Student: How does a nanobody grip a mostly helical surface that mixes greasy side chains with acidic and polar ones?

Tutor: It has to cover the nonpolar patches while giving nearby polar groups partners. Our target is a tetratricopeptide repeat protein from Aeromonas. Every structure and binding outcome here is computed, and none is measured.

Student: These are the sequences, numbered sequentially rather than by an antibody scheme.

Target: MSARLEFEIIENEGRFVFPAAAEQPYRSLLDSLVSESSTDNEFVWSLQALHREEPQNLGVIASLAAHYASDEPETALEYAEKGLALAAALIPTDFTGTMDWREESNHTYFALLHSAIVANMFMGDNDEAWRLINHSLTLNPRDHLSVRLFRDQLPAYVAH

Starting nanobody: QVQLVESGGGLVQPGGSLRLSCAASGISLFTNRIGWYRQAPGKQRELVARSKAFRPPEYADSVKGRFTISRDNDKSTVYLQMNSLKPEDTAVYYCNIDFRIFRGGEREDSWGQGTQVTVSS

This is the structural model for those sequences.
């Protein structure tokens, strides 16, 4: 069993493989919130503390990016870009396949893309939002997060 | 354009169940806070349940253990499963996205038209 996050390709389908030990503190945080009444601020502070301890934990990064996406889009984009860069280091540059949503390990990557799309739209960076939408649709043609709907809220993409 | 359409309300006996649906056309739900509110005649609208990404749902104390919120991001739909219904659950139920602004505007709530739930013996 790998002790590290990996990306594997089987029949042109890509997926992340998470070692269970790397996700345990994040899962424990989520479980504690179900058993206790915690404010959004307390949850975010706990995520930020865990991020400092495990800066490469993609689940924690994705949670932070999603939290900030509408209210503090610059902050969200910083987290989303960090998470996407870490994930991209694992995806072969010649990968042209899809990433099946039924692989729960892929949810984090698509969540990061979704948060980056929303953040770029709030910041008015519409060309980058288009690029990220198209990237998400290429990897997930069924579009489980419905990112194609954002196209109705953007000016038409004009390539130069 | 965002539109919210509630459905699934009706008349039910105490102890019964209903499942409400909220179809949210024109928006991806994933990073939005979306939920259910209710308003009985002569009362203020109150939060019933709220769904957020990467967090447990939030419930009003009066419905904990009886109601379950869920979402289907693929269909842009939010559900409220209501079990063990009581007469005090009688209200118009609304779904809401509690912020909405892209293009440099301020946050703005979006609300549906509501669906009537009546619990009567």
């Amino acid at each position: 069993m790998s002790a590290r996050l990996e990306f594997e390709i089987i029949e042109n389908e890509g997926r992340f493989v998470f070692p269970a030990a790397a996700e345990q503190p994040y899962r424990s945080l989520l479980d504690s919130l179900v058993s206790e009444s915690s404010t959004d601020n307390e949850f975010v502070w706990s995520l930020q503390a865990l991020h400092r301890e495990e800066p490469q934990n993609l689940g924690v990064i994705a949670s932070l990016a999603a939290h900030y996406a509408s209210d503090e889009p610059e902050t969200a984009l910083e987290y989303a870009e960090k998470g996407l860069a870490l994930a991209a280091a694992l995806i072969p540059t010649d990968f042209t396949g899809t990433m099946d949503w039924r692989e729960e390990s892929n949810h984090t990557y698509f969540a990061l893309l979704h948060s980056a799309i929303v953040a770029n739209m709030f910041m008015g960076d519409n060309d980058e939002a288009w690029r990220l939408i198209n990237h998400s649709l290429t990897l997930n043609p069924r579009d489980h997060l419905s990112v194609r709907l954002f196209r109705d809220q953007l000016p038409a993409y004009v390539a130069h | 354009q965002v539109q919210l359409v509630e459905s699934g309300g009706g008349l039910v006996q105490p102890g019964g169940s209903l499942r409400l649906s909220c179809a949210a056309s024109g928006i991806s739900l994933f990073t939005n806070r979306i939920g259910w509110y209710r308003q009985a005649p002569g009362k203020q609208r109150e939060l019933v349940a709220r769904s957020k990404a990467f967090r447990p749902p939030e419930y009003a104390d009066s419905v904990k253990g009886r109601f379950t919120i869920s979402r289907d991001n693929d269909k842009s739909t939010v559900y409220l499963q209501m079990n063990s219904l009581k007469p005090e659950d009688t209200a118009v139920y609304y779904c809401n996205i509690d912020f909405r602004i892209f293009r440099g505007g301020e946050r703005e709530d979006s609300w549906g038209q509501g669906t009537q739930v009546t619990v009567s013996s």

Each step changes the parent, the best nanobody so far. Is Ser28→Ala, in CDR1, harmful or helpful?

Tutor: Very helpful, by prediction, and it becomes the parent. Serine hydrogen-bonds to target His114 and the Leu145 backbone; alanine only brushes that area. Meanwhile binder Phe102 gains target Val118 and Phe150, so losing the hydroxyl may let the nanobody seat better.

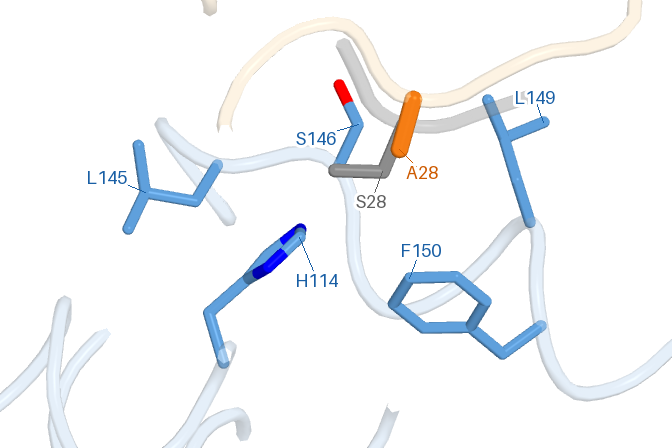
Ser28→Ala near target His114, Leu145 and Phe150, with the old side chain gray, the new orange and target residues blue. Each close-up shows one of several predicted models, with close polar atoms joined by dashes; a bond that most other predictions lack is treated as absent in the text.

Student: Pro56→Leu, in CDR2: gain, loss or wash?

Tutor: A large predicted loss. Proline rests on target Val34 and Phe43, whereas the variant has no reliable placement to explain the drop.

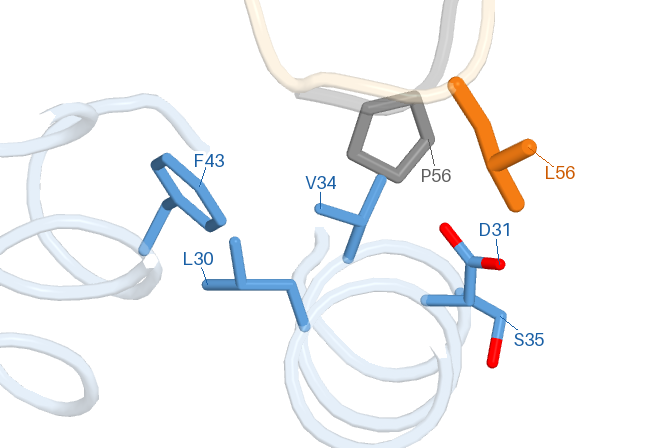
Pro56→Leu near target Val34 and Phe43.

Student: Does Thr31→Ser, in CDR1, with Pro56→Leu sacrifice binding strength?

Tutor: Yes, predicted strength falls sharply. Threonine lies against target His114 in the parent, but this variant's position is uncertain too.

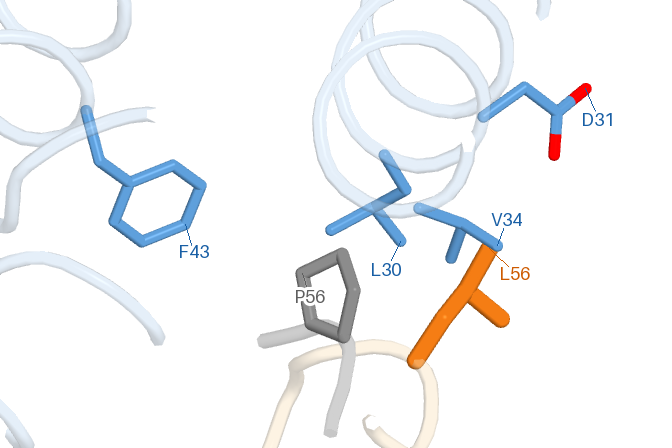
Pro56→Leu beside target Leu30, Val34 and Phe43.

Student: How do you rate Thr31→Ser with Phe54→Gly, in CDR2?

Tutor: It hurts badly in the model. The parent's ring covers target Ala62, Ser63 and Ala111. No dependable complex emerges, and neither replacement can be singled out.

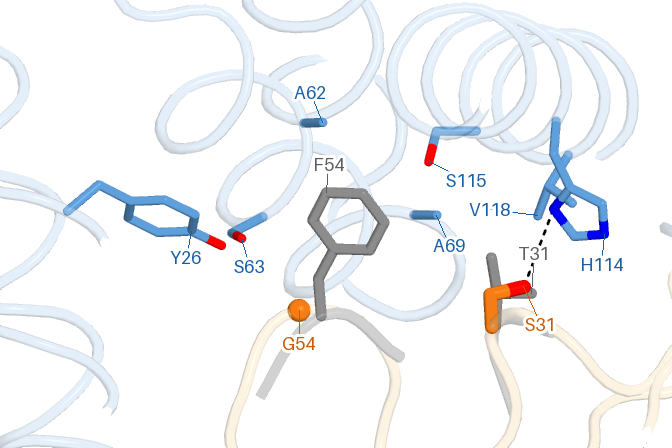
Phe54→Gly and Thr31→Ser near target Ala62, Ser63 and His114.

Student: Does Pro56→Leu with Arg107→Tyr, in CDR3, improve complementarity?

Tutor: No, predicted binding worsens greatly, with no trustworthy pose. Arginine's salt bridge to target Asp71 is forfeited, but the leucine alone already does serious damage.

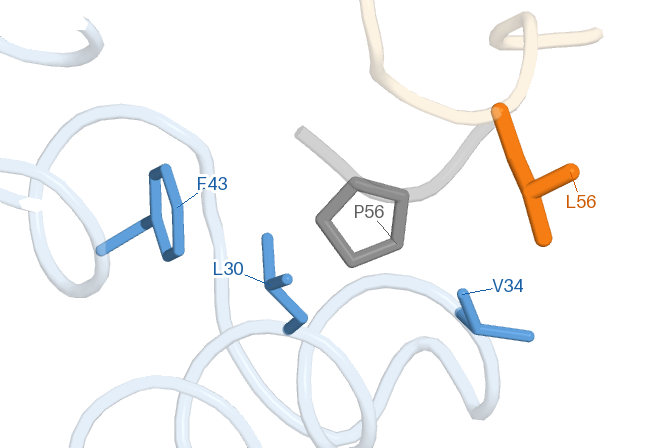
Pro56→Leu with target Leu30, Val34 and Phe43.

Student: Would Pro56→Leu with Arg103→Ser, in CDR3, lose grip?

Tutor: Yes, the modelled grip loosens severely, again without a settled pose. Arg103 has no lasting target contact, so suspicion stays on the leucine.

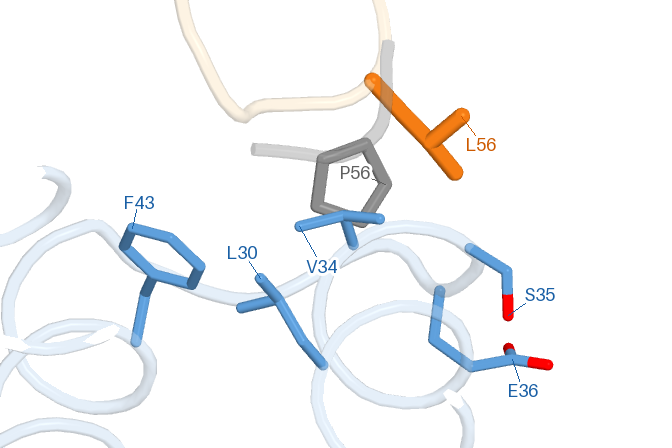
Pro56→Leu near target Val34, Ser35 and Phe43.

Student: Is Phe54→Gly with Ile101→Ser, in CDR3, harmful or helpful?

Tutor: Helpful, the prediction says, and both carry forward. Glycine trades the ring's packing for glancing contact with target Phe43, Leu47, Ser63 and Ala66. Position 101 grazes target Phe122 either way. Less bulk may ease CDR2 inward, but the credit can't be divided.

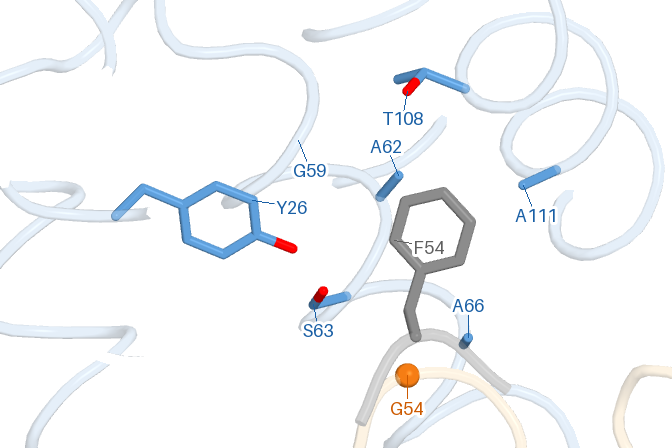
Phe54→Gly near target Ala62, Ser63, Ala66 and Ala111.

Student: Thr31→Ser with Arg107→Tyr: gain, loss or wash?

Tutor: A heavy computed loss. Serine gives up threonine's packing on target Ala69 and His114, and tyrosine hydrogen-bonds to target Asp71 in place of the salt bridge. Binder Phe30 also leaves target Ala111, His114 and Leu145, which may be the costly part.

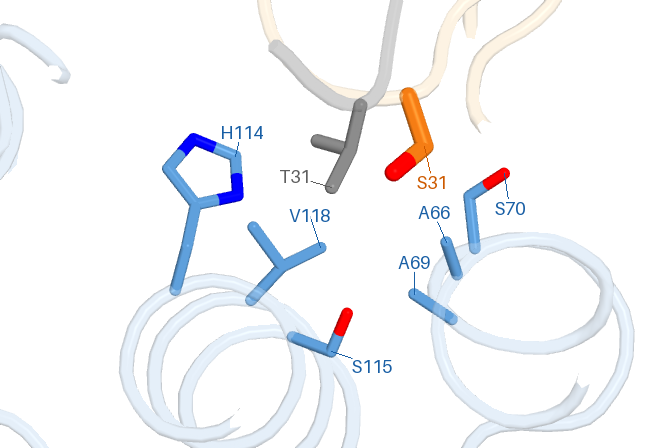
Thr31→Ser near target Ala66, Ala69, Ser70 and His114.

Student: Does Thr31→Ser alone sacrifice strength?

Tutor: No, predicted strength is about preserved, and the parent stays. A hydrogen bond to target His114 seems to offset the lost packing. The previous drop therefore points to the tyrosine or the combination.

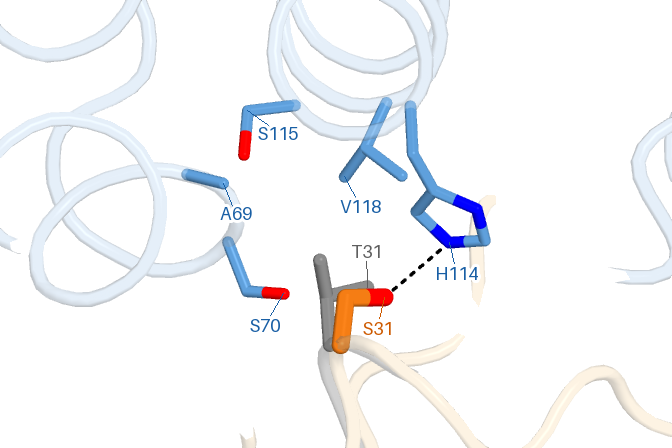
Thr31→Ser beside target Ala69 and His114.

Student: How do you rate Lys52→Leu with Arg55→Tyr, both in CDR2?

Tutor: It hurts greatly in the prediction. Lysine's light touch on target His67 goes, as do arginine's salt bridge to target Asp40 and packing on Phe43. Tyrosine lies on target Ser63 and the nanobody shifts. Stripping positive charge beside an acidic patch plausibly unseats it.

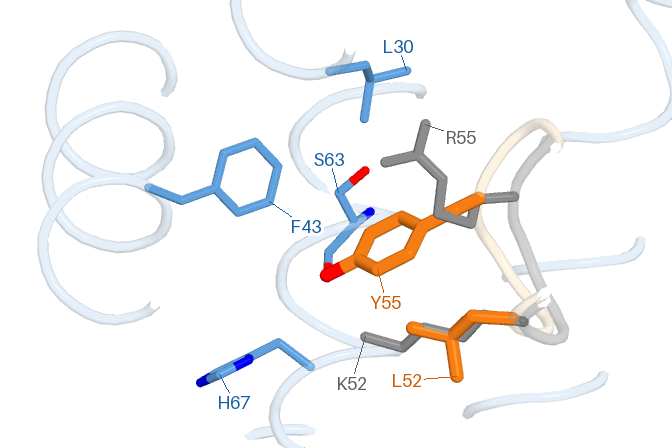
Arg55→Tyr and Lys52→Leu near target Phe43, Ser63 and His67, with the old binder laid onto the new pose.

Student: Does Phe30→Tyr, in CDR1, improve complementarity?

Tutor: No, computed binding is essentially unchanged, so phenylalanine stays. Both rings sit against target Ala111, His114 and Leu145; the hydroxyl apparently adds little.

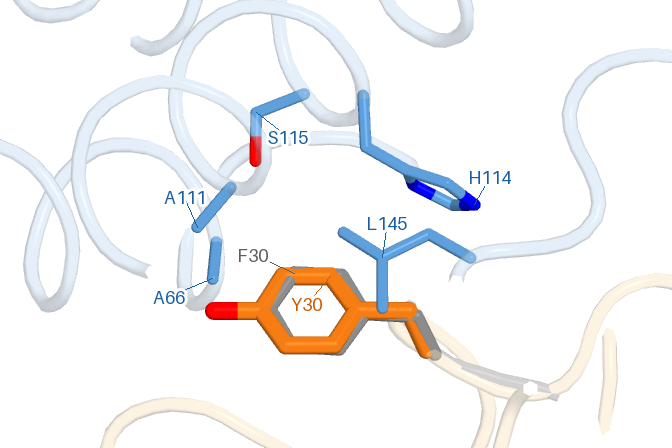
Phe30→Tyr near target Ala111, His114 and Leu145.

Student: Would Gly26→Phe with Ile27→Leu, in CDR1, lose grip?

Tutor: Yes, the expected grip is far weaker, and the placement is unreliable. In the parent, glycine has no steady partner and isoleucine skims target Leu149. Contacts don't explain this, though the loop's shape might.

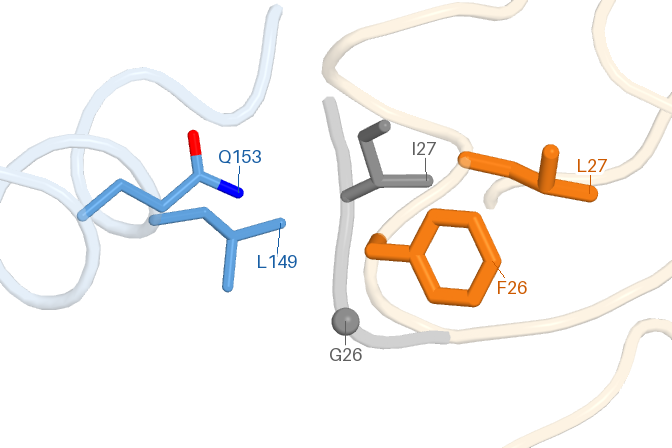
Gly26→Phe and Ile27→Leu near target Leu149 and Gln153, with the variant laid onto the earlier pose.

Student: Is Arg33→Asn, in CDR1, with Phe102→Ala, in CDR3, harmful or helpful?

Tutor: Harmful, as modelled. Position 33 holds no steady contact either way. Phenylalanine spans target Val118, Met121, Phe122, Phe150 and Gln153, while alanine scarcely reaches Phe122. New salt bridges elsewhere apparently can't repay that uncovered, largely nonpolar patch.

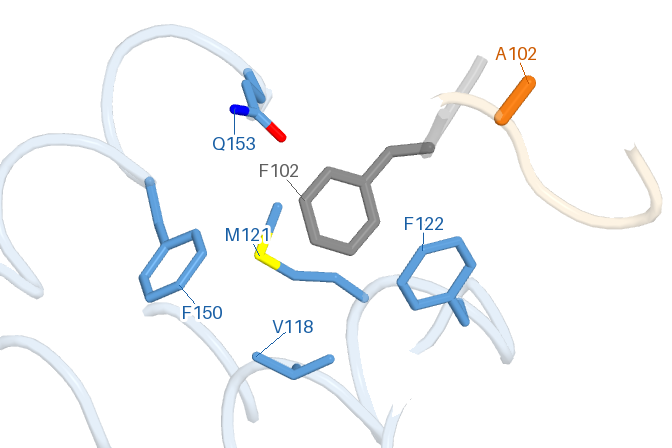
Phe102→Ala near target Val118, Met121, Phe122 and Phe150.

Student: Gly26→Pro with Phe102→Arg: gain, loss or wash?

Tutor: A large predicted loss, with a different pose. Proline now meets target Leu149, Phe150 and Gln153, while arginine abandons the ring's patch and just grazes target Asp71. A charge probably suits that greasy surface poorly, though proline may contribute.

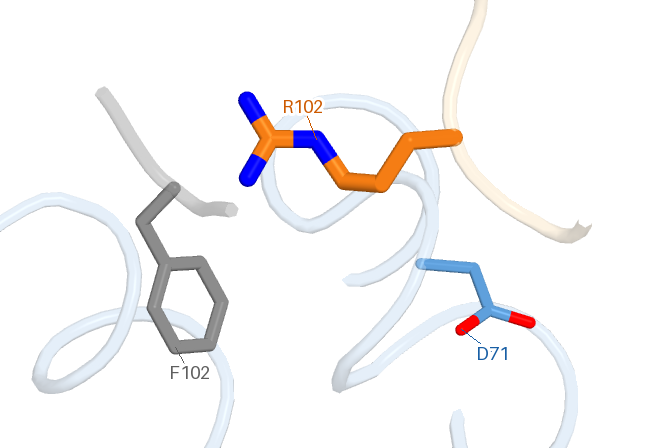
Phe102→Arg near target Asp71, with the old binder laid onto the new pose.

Student: Does Thr31→Ile with Phe102→Tyr sacrifice strength?

Tutor: Yes, a great deal of predicted strength. Isoleucine loses target Ala69 and His114, and tyrosine keeps only target Met121 and Gln153. Extra bulk at 31 or a hydroxyl at 102 could be responsible.

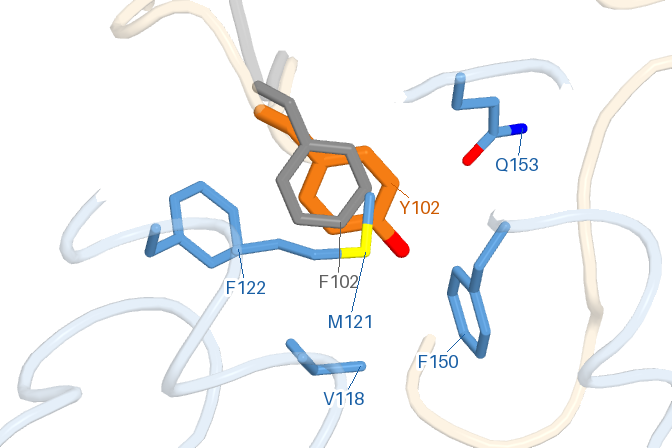
Phe102→Tyr near target Val118, Met121, Phe150 and Gln153.

Student: How do you rate Arg33→Tyr with Pro56→Leu?

Tutor: It helps in the model, and both enter the parent. Tyrosine, like arginine, makes no steady contact. Proline sits on target Leu33 and Phe43; leucine reaches Val34, Ser37, Thr39, Asp40 and Phe43, and its backbone hydrogen-bonds to Asp40. Binder Gly54 and Arg55 also gain hydrogen bonds with target His67. The earlier leucine variants all had Phe54, so its removal may make room, though Tyr33 or Ser101 could matter too.

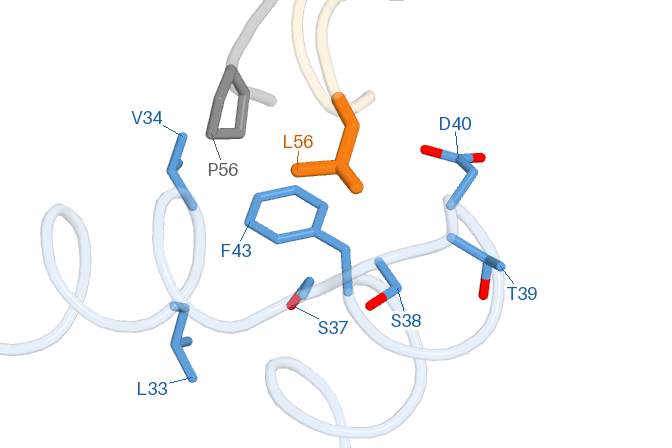
Pro56→Leu near target Val34, Ser37, Thr39, Asp40 and Phe43.

Student: Does Gly104→Thr, in CDR3, with Arg107→Tyr improve complementarity?

Tutor: No, predicted binding is about unchanged, and the parent stays. Position 104 remains without a steady partner, and a hydrogen bond to target Asp71 replaces the salt bridge. That bridge seems dispensable in this setting.

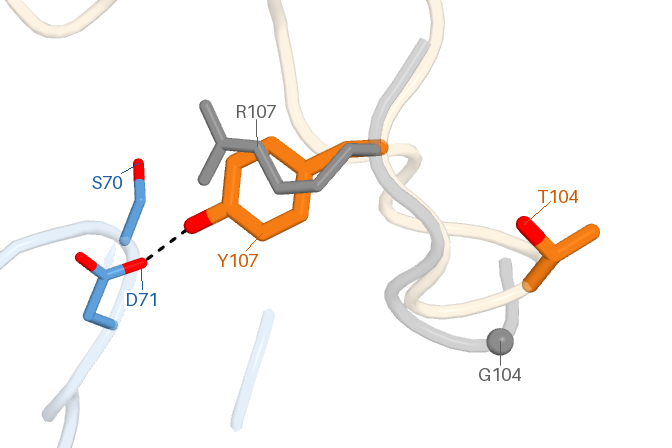
Arg107→Tyr and Gly104→Thr, with target Ser70 and Asp71.

Student: Would Leu56→Gln lose grip?

Tutor: Yes, its modelled grip loosens. Glutamine keeps target Phe43 and the backbone bond to Asp40 but loses Val34, Ser37 and Thr39. That suggests leucine's nonpolar side chain matters, beyond simply replacing proline.

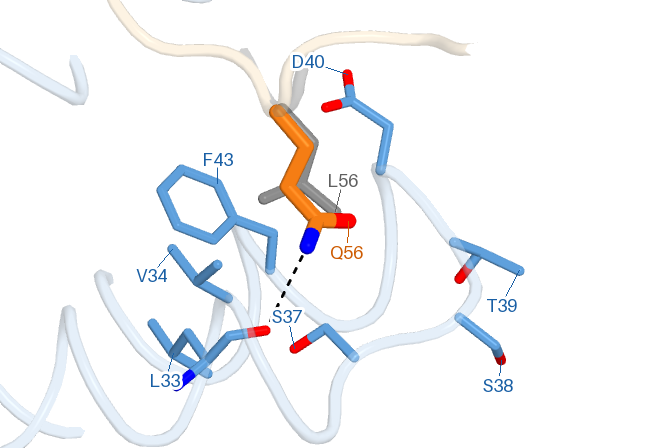
Leu56→Gln near target Val34, Ser37, Thr39 and Phe43.

Student: Which design is best overall?

Tutor: The one carrying Ala28, Tyr33, Gly54, Leu56 and Ser101. It is predicted to bind far better than the start, with a confidently modelled interface.

Its sequence: QVQLVESGGGLVQPGGSLRLSCAASGIALFTNYIGWYRQAPGKQRELVARSKAGRLPEYADSVKGRFTISRDNDKSTVYLQMNSLKPEDTAVYYCNIDFRSFRGGEREDSWGQGTQVTVSS

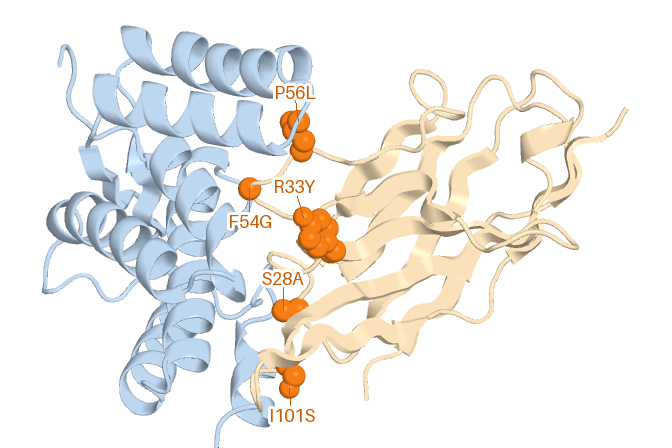
The whole final complex, with the target pale blue, the binder pale orange and side chains that differ from the start as orange spheres.

Student: What does this target want from a binder?

Tutor: The predictions favor nonpolar cover at separate patches: phenylalanine at 102 on target Val118, Met121, Phe122 and Phe150; an aromatic ring at 30 on target Ala111, His114 and Leu145; and leucine at 56 on target Val34 and Phe43, though only in the background containing Gly54, Ser101 and Tyr33. They favor small residues nearby, alanine at 28 and threonine or serine at 31. They also favor keeping Lys52 and Arg55 near the acidic patch, where Arg55 ends up lying on target Asp40 and bridging to Asp71, and arginine is the safer choice at 107.

They disfavor serine at 28, glutamine at 56, and leucine at 56 alongside Phe54. Replacing Gly26 or Phe102 also looks risky, though that evidence comes only from paired replacements.